Interviewer: How does a nanobody grip a site where greasy side chains lie among charged ones, spread over helices and strands? Our target is p53 and DNA damage-regulated protein 1, from Mucoromycota.

Its sequence is: MDILPVLEERERIADEILTDKLAIVDYDRKRNSNREALNKLKKELKNESKVWINLGDMFIRMEKDKVQTLVNKDQQHLDSEISKLHENMKEKSTRLEQIEKGNIERMGGFNLKPIEAKDIYNITRMK

The starting nanobody is: QLQLVESGGGLVQAGGSLRLSCTASGSLDYVGWFRQGPGKEREFVAVIKSNGKKPYYVDSVKGRFTISRDNAKNTLYLQMNSLKSEDTAVYYCAAKGPGSIIFHYWGKGTRVTVSS

The predicted pose of the binder on its target:
Amino acid sequence: MDILPVLEERERIADEILTDKLAIVDYDRKRNSNREALNKLKKELKNESKVWINLGDMFIRMEKDKVQTLVNKDQQHLDSEISKLHENMKEKSTRLEQIEKGNIERMGGFNLKPIEAKDIYNITRMK
Amino acid sequence: QLQLVESGGGLVQAGGSLRLSCTASGSLDYVGWFRQGPGKEREFVAVIKSNGKKPYYVDSVKGRFTISRDNAKNTLYLQMNSLKSEDTAVYYCAAKGPGSIIFHYWGKGTRVTVSS
């Protein structure tokens, strides 16, 4: 069996996991910014009835209650996206383990190295 | 946490000029100036992208006010020319971070008084 496609699949999965990690960091930064915004609305802006928001290239004055609703909706969206990324990373980590297990079986047959009990346990372990 | 510190406010006669400064460090998306006149609500004046591009102005200050940013100094400027009595206000430096829709970083303000 040609080992190059297996190595390319491993590298692709590892890159996807790294990409997911970076996306989580970005989304968490956005959640923290939103949390600070909600705190500012309660403290420094508590006496304001309207606040300024940015949507694309637009700057709009909007009722504070509506802005709080929009920010809370964005927090729910970010929580959901982060949860999806964690699940994706879990699935990709499992896929990577399966590829590594297949590599151990191929290398063990060709290398004639003794297979340790730990390796046999891992290979025969049910999902 | 970001800190925004304004300076440059003062008393000036109508037709005069002032330059406001604000030090603003950190990861920001838009930075700018808002103002609150006596008995009035806080209003938008001017904003600029943190990279120093894409300035936006309220119509009442177009042609008179210029917003700029010196990224090497993390300093935001508002050059105010041809000042009018209706420009009298507390001027606030404000910012929003990436991913946020609201301006939630605010300075304490610097007072500008334009006498007629």
């Amino acid at each position: 069996m040609d080992i190059l496609p297996v190595l390319e699949e491993r590298e692709r999965i590892a890159d996807e996991i790294l990409t997911d990690k970076l996306a989580i960091v970005d989304y968490d930064r956005k959640r923290n910014s939103n949390r600070e915004a909600l705190n500012k609305l309660k403290k420094e802006l508590k006496n304001e009835s309207k606040v300024w928001i940015n949507l694309g290239d637009m700057f709009i004055r909007m009722e504070k209650d509506k802005v709080q609703t929009l920010v809370n909706k964005d927090q729910q969206h970010l929580d959901s996206e982060i949860s999806k990324l964690h699940e994706n990373m879990k699935e990709k980590s499992t896929r990577l383990e399966q590829i590594e297990k297949g590599n151990i079986e191929r290398m063990g047959g060709f290398n004639l190295k003794p297979i340790e009990a730990k390796d046999i346990y891992n290979i025969t372990r049910m999902k | 946490q970001l800190q925004l510190v304004e300076s440059g406010g003062g008393l000036v006669q109508a037709g005069g000029s002032l330059r406001l400064s604000c030090t603003a460090s950190g990861s920001l998306d838009y930075v700018g100036w808002f103002r609150q006149g006596p008995g009035k609500e806080r209003e938008f004046v001017a904003v600029i992208k943190s990279n120093g591009k894409k300035p936006y102005y309220v119509d009442s200050v177009k042609g008179r006010f210029t917003i700029s940013r010196d990224n090497a100094k993390n300093t935001l400027y508002l050059q105010m020319n041809s000042l009018k009595s209706e420009d009298t206000a507390v001027y606030y430096c404000a910012a929003k971070g990436p991913g946020s829709i609201i301006f939630h970083y605010w300075g304490k303000g610097t007072r500008v008084t334009v006498s007629s």

Designer: It has to cover nonpolar surface without stranding polar groups away from water. Every structure and binding effect here is computed by a predictive model, not measured. Numbering is sequential along each chain, not an antibody scheme, and swaps are always in the binder.

Interviewer: The first mutant combines Y56F, G97N and I101T. What do the original residues do?

Designer: Y56 rests on target F59, and G97 grazes target S33. I101 contacts target L70 and V71, and its backbone hydrogen-bonds to that of target N54. Predicted binding is weaker than for the parent, meaning the best design so far. No reliable pose emerges. Threonine may be too small and polar for that patch, but the swaps cannot be separated.

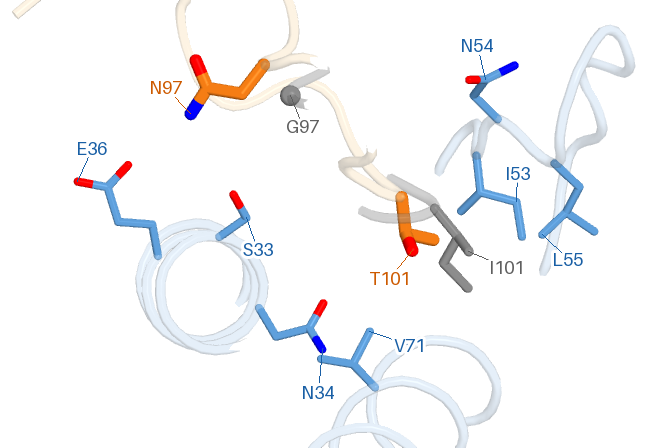
I101T and G97N near target S33, N54 and V71, with old side chains gray, new ones orange and target residues blue. Each close-up shows one of several predicted models, with close polar atoms joined by dashes; only those that persist from model to model count as bonds in the text.

Interviewer: What about F103P alone?

Designer: F103 lies against target W52 and F59 and pairs its backbone with W52. The swap is computed to be unfavorable, leaving the binder's placement uncertain. Proline lacks an amide hydrogen and restricts the backbone, so it probably disrupts that strand-like pairing.

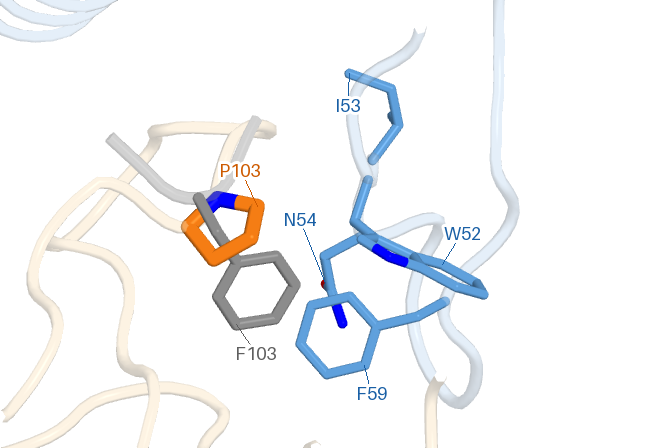
F103P beside target W52, I53, N54 and F59.

Interviewer: And S100G?

Designer: S100 only brushes target S33, N34 and A37. The mutant comes out behind in the prediction, without a dependable pose. Such faint contacts hardly explain it, though glycine may loosen the loop.

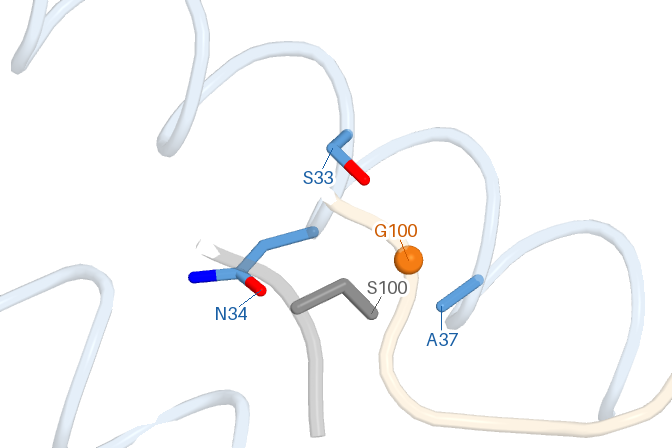
S100G near target S33, N34 and A37.

Interviewer: How do V31M, P98Y and H104E fare together?

Designer: V31 has no stable target contact, and P98 skims target K30 and S33. H104 touches target S33, E36, A37 and K40, hydrogen-bonding to the S33 backbone. Predicted binding is about unchanged, so the parent stays. E104 keeps only the K40 contact, while the Y98 backbone bonds to target S33. The gain and losses may cancel.

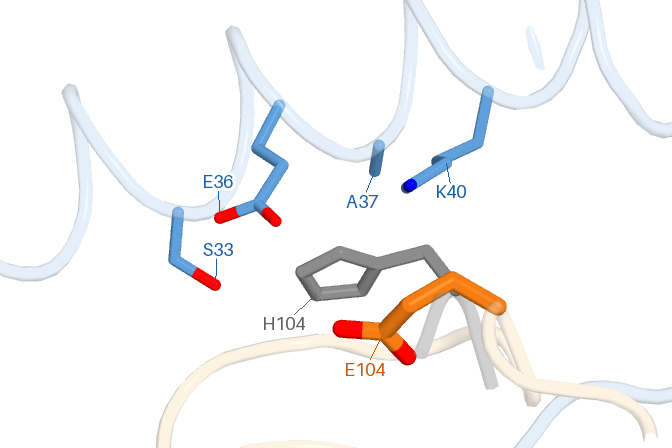
H104E facing target S33, E36, A37 and K40.

Interviewer: Next are Y30W, V47G and I102R.

Designer: Y30 contacts target N54 and F59, V47 also meets F59, and I102 nestles among target A37, L41 and I53. The set is computed to be unfavorable, with no trustworthy pose. Putting a charge in a nonpolar patch is a plausible cause, as is stripping away valine's side chain.

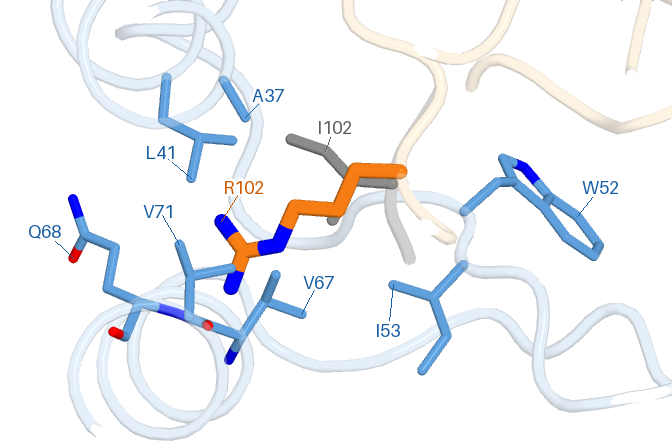
I102R, laid onto the parent's pose, near target A37, L41 and I53.

Interviewer: What happens with V47I, Y56N and P98G?

Designer: V47 and Y56 both lean on target F59, while P98 lightly meets target K30 and S33. Predicted binding is weaker, and the binder cannot be placed with confidence. Disturbing the cover over F59 may be responsible, although a more flexible loop could contribute.

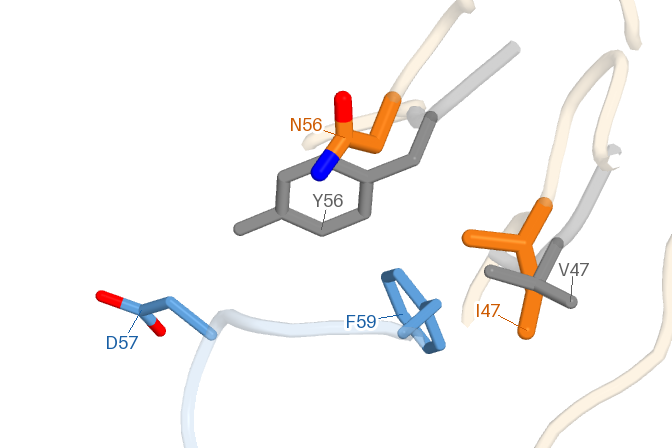
Y56N and V47I near target D57 and F59.

Interviewer: And G99Q with H104E?

Designer: G99 grazes target K30, N34 and D74, and H104 lies along the target helix from S33 to K40. This mutant comes out ahead in the prediction and becomes the parent. Q99 rests against target K30 and bonds to its backbone, E104 makes only faint contacts, and binder Y30 gains a hydrogen bond to target D57. Glutamine's reach is a plausible explanation, though neither swap is isolated.

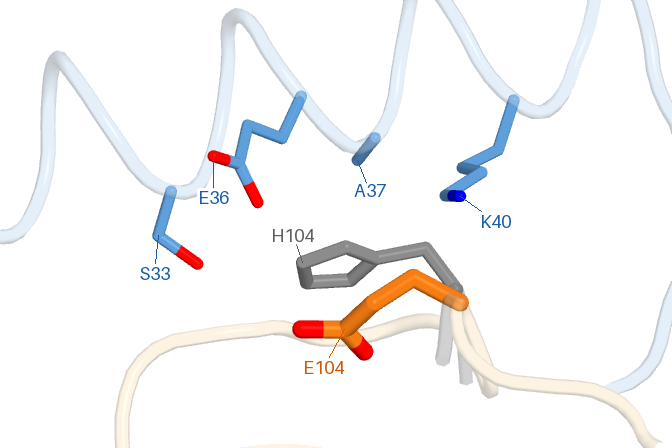
H104E alongside target S33, E36, A37 and K40.

Interviewer: What does S100M do?

Designer: S100 is just within reach of target S33 and A37. Predicted binding is far stronger, and the swap is kept. M100 settles against target S33, E36 and A37. Nearby, Q99 gains a hydrogen bond to target D26, and I101 adds contacts with target I53 and L55. The long, flexible side chain probably covers helix surface that serine and glycine cannot.

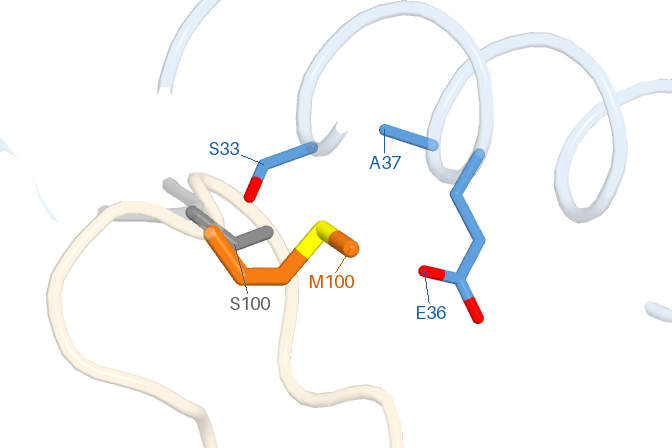
S100M beside target S33, E36 and A37.

Interviewer: Then K96N, P98Y and I102L?

Designer: K96 hydrogen-bonds to target N54, P98 now has no steady partner, and I102 contacts target A37 and K40. The combination is computed to be favorable, and all three carry forward. L102 reaches target A37, L41 and V51, while N96 and Y98 make only light contact. Binder F103 also recovers its backbone bond with target W52, absent in the parent. Leucine's shape may suit the patch better, but the credit belongs to the group.

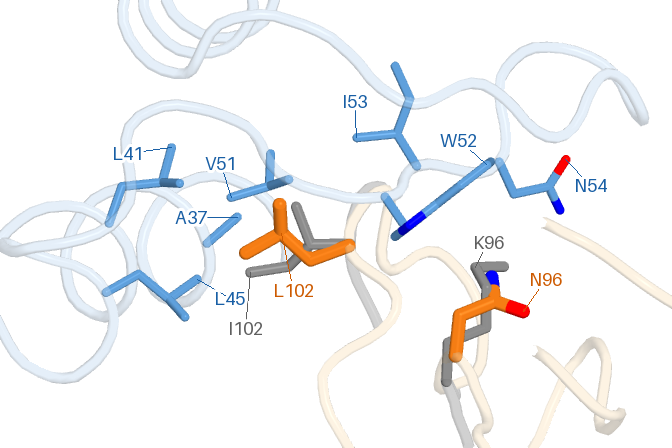
I102L and K96N near target A37, L41, V51 and N54.

Interviewer: How about Y30H with K54R?

Designer: Y30 touches target D57 and F59 and hydrogen-bonds to D57. Binder K54 has no lasting target contact. The pair comes out behind in the prediction. H30 keeps F59 but bonds to target N54 instead, and R54 stays unengaged. Losing the D57 bond may be costly, especially as binder D29 now sits near that like charge.

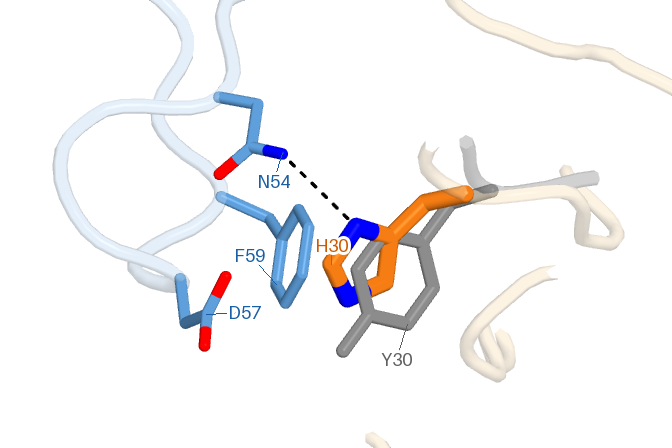
Y30H among target N54, D57 and F59.

Interviewer: What of S50T and Q99G?

Designer: S50 makes no consistent contact, whereas Q99 lies against target R29 and K30, with a backbone bond to K30. Predicted binding is much weaker. T50 still has no partner, and G99 merely brushes target S33, so the loss of glutamine's hold on the helix is the likelier cause.

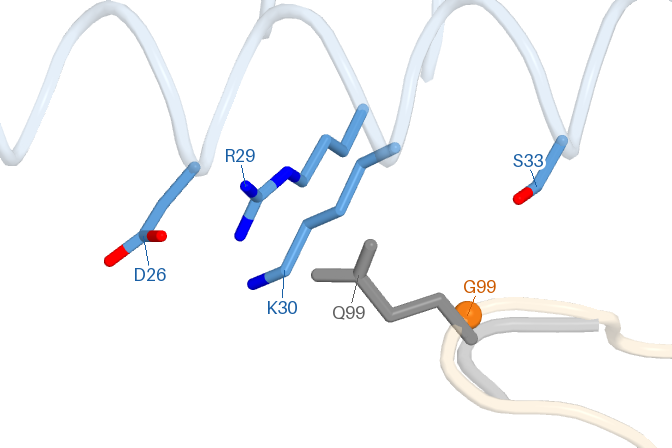
Q99G near target D26, R29, K30 and S33.

Interviewer: Take D29Y, V31M and L102I.

Designer: D29 hydrogen-bonds to target N54, V31 has no steady contact, and L102 sits among target A37, L41 and V51. The mutant falls far behind in the prediction. Neither Y29 nor M31 engages the target, and I102 meets target A37 and K40, giving up L41 and V51. The missing bond and poorer nonpolar fit may both matter, despite a new salt bridge from binder K49 to target D57.

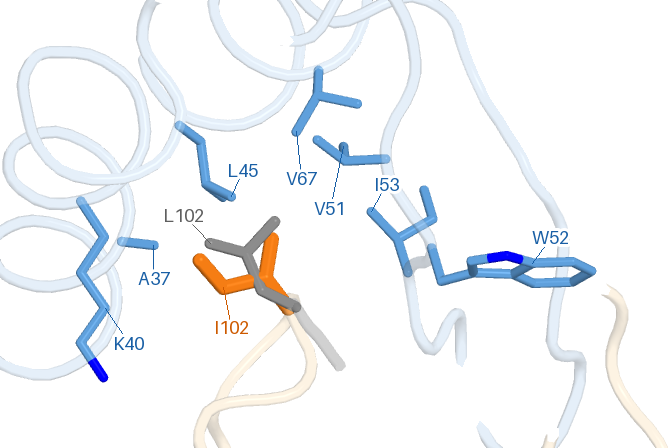
L102I near target A37, K40, V51 and I53.

Interviewer: And Y30H by itself?

Designer: The tyrosine again contacts target F59 and bonds to target D57. The swap is computed to be unfavorable. H30 keeps F59 and switches its bond to target N54. In this parent, that apparently fails to repay the D57 contacts that the longer tyrosine makes.

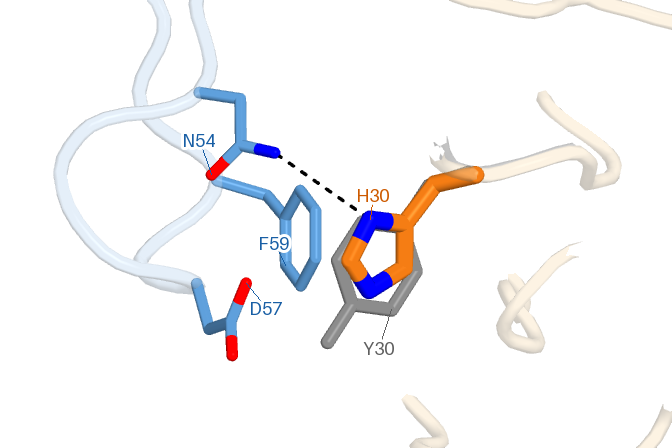
Y30H with target N54, D57 and F59.

Interviewer: What about N96R, Q99Y and E104I?

Designer: N96 skims target N54, and Q99 holds target R29 and K30. E104 forms a salt bridge with target K40, though it sits near the like charge of target E36. Predicted binding is far weaker. R96 bonds to N54, and Y99 and I104 both touch the helix, but the K30 backbone bond and the salt bridge vanish, as does Y30's bond to target D57. The new contacts seem a poor trade for these polar links.

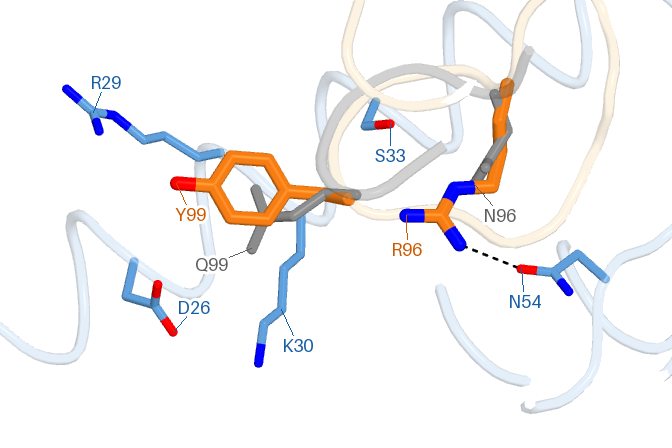
Q99Y and N96R near target R29, K30, S33 and N54.

Interviewer: How do Q99G, M100S and L102I fare?

Designer: Q99 contacts target R29 and K30, M100 covers target E36 and A37, and L102 meets target A37, L41 and V51. Restoring these starting residues is computed to be strongly unfavorable. G99 and S100 make only glancing contacts, I102 touches target I53 in place of V51, and E104 loses its salt bridge. The small residues probably leave the helix poorly held.

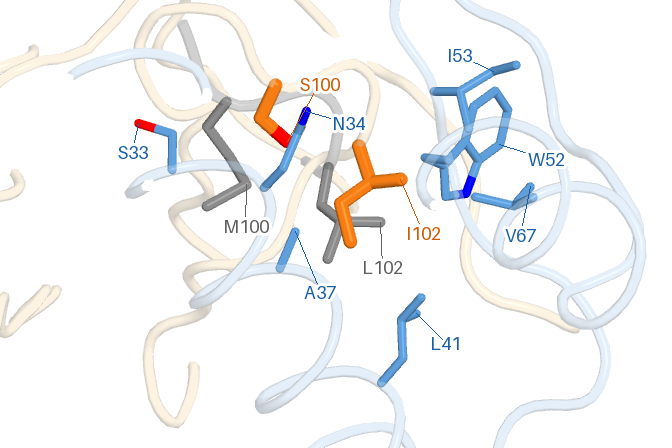
L102I and M100S near target S33, A37, L41 and I53.

Interviewer: And Y30H, V31M and F103V?

Designer: Y30 contacts target D57 and F59, and V31 has no stable partner. F103 spans target W52, I53, N54 and F59, pairing its backbone with W52. The mutant comes out ahead in the prediction and becomes the parent. V103 keeps that pairing and all those contacts except N54. H30 bonds to target N54 and the backbone of target G56, and M31 grazes F59. Binder F34 also gains F59, N96 bonds to N54, and binder Y56 shifts to target M58.

Since Y30H alone is unfavorable in the prediction, context matters. Perhaps the smaller, strand-friendly valine lets its neighbors settle around target N54, but no single swap can claim the gain.

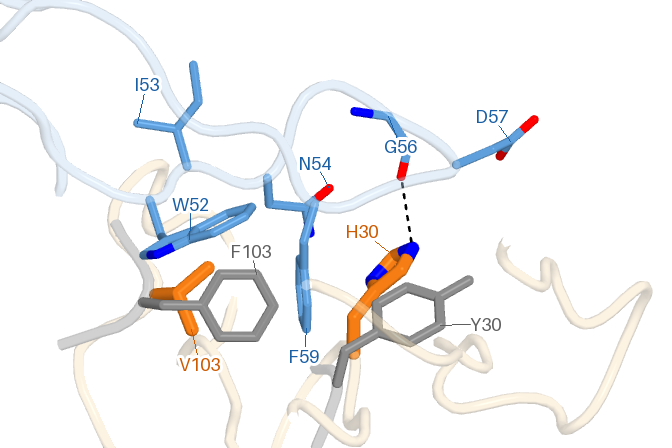
F103V and Y30H near target W52, N54, G56 and F59.

Interviewer: Which design is best overall?

Designer: That one, with predicted binding far stronger than at the start and a confidently modelled interface. It carries Y30H, V31M, K96N, P98Y, G99Q, S100M, I102L, F103V and H104E.

Its sequence is: QLQLVESGGGLVQAGGSLRLSCTASGSLDHMGWFRQGPGKEREFVAVIKSNGKKPYYVDSVKGRFTISRDNAKNTLYLQMNSLKSEDTAVYYCAANGYQMILVEYWGKGTRVTVSS

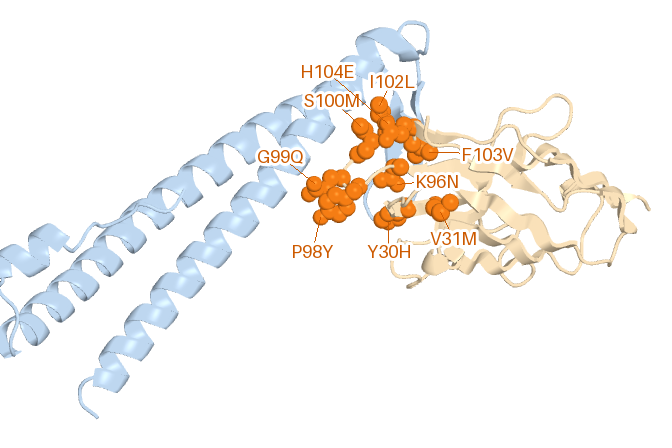
The final complex, with the target pale blue, the binder pale orange and side chains that differ from the start as orange spheres.

Interviewer: So what does this target want from a binder?

Designer: The predictions favor a loop that holds helix and strand together. On the helix side, they favor a long polar side chain at binder 99, with glutamine bonding to target D26 and K30, and a long nonpolar one at 100, where methionine is the clearest single gain. Leucine at 102 covers target A37 and L41, and E104 pairs with target K40, although neither is tested alone.

On the strand side, they favor nonpolar residues at binder 101 and 103 whose backbones pair with target N54 and W52. Position 103 need not be aromatic. Binder F34, F44 and V47 together cover target W52 and F59, with salt bridges from binder E41 and K49 to target R61 and D57. Position 30 suits a hydrogen-bonding ring, with histidine favored only alongside M31 and V103.

The predictions argue against proline at 103 and small residues at 99 or 100. More tentatively, because those swaps come in groups, they disfavor a polar residue at 101, a charge at 102 and thinner cover over target F59.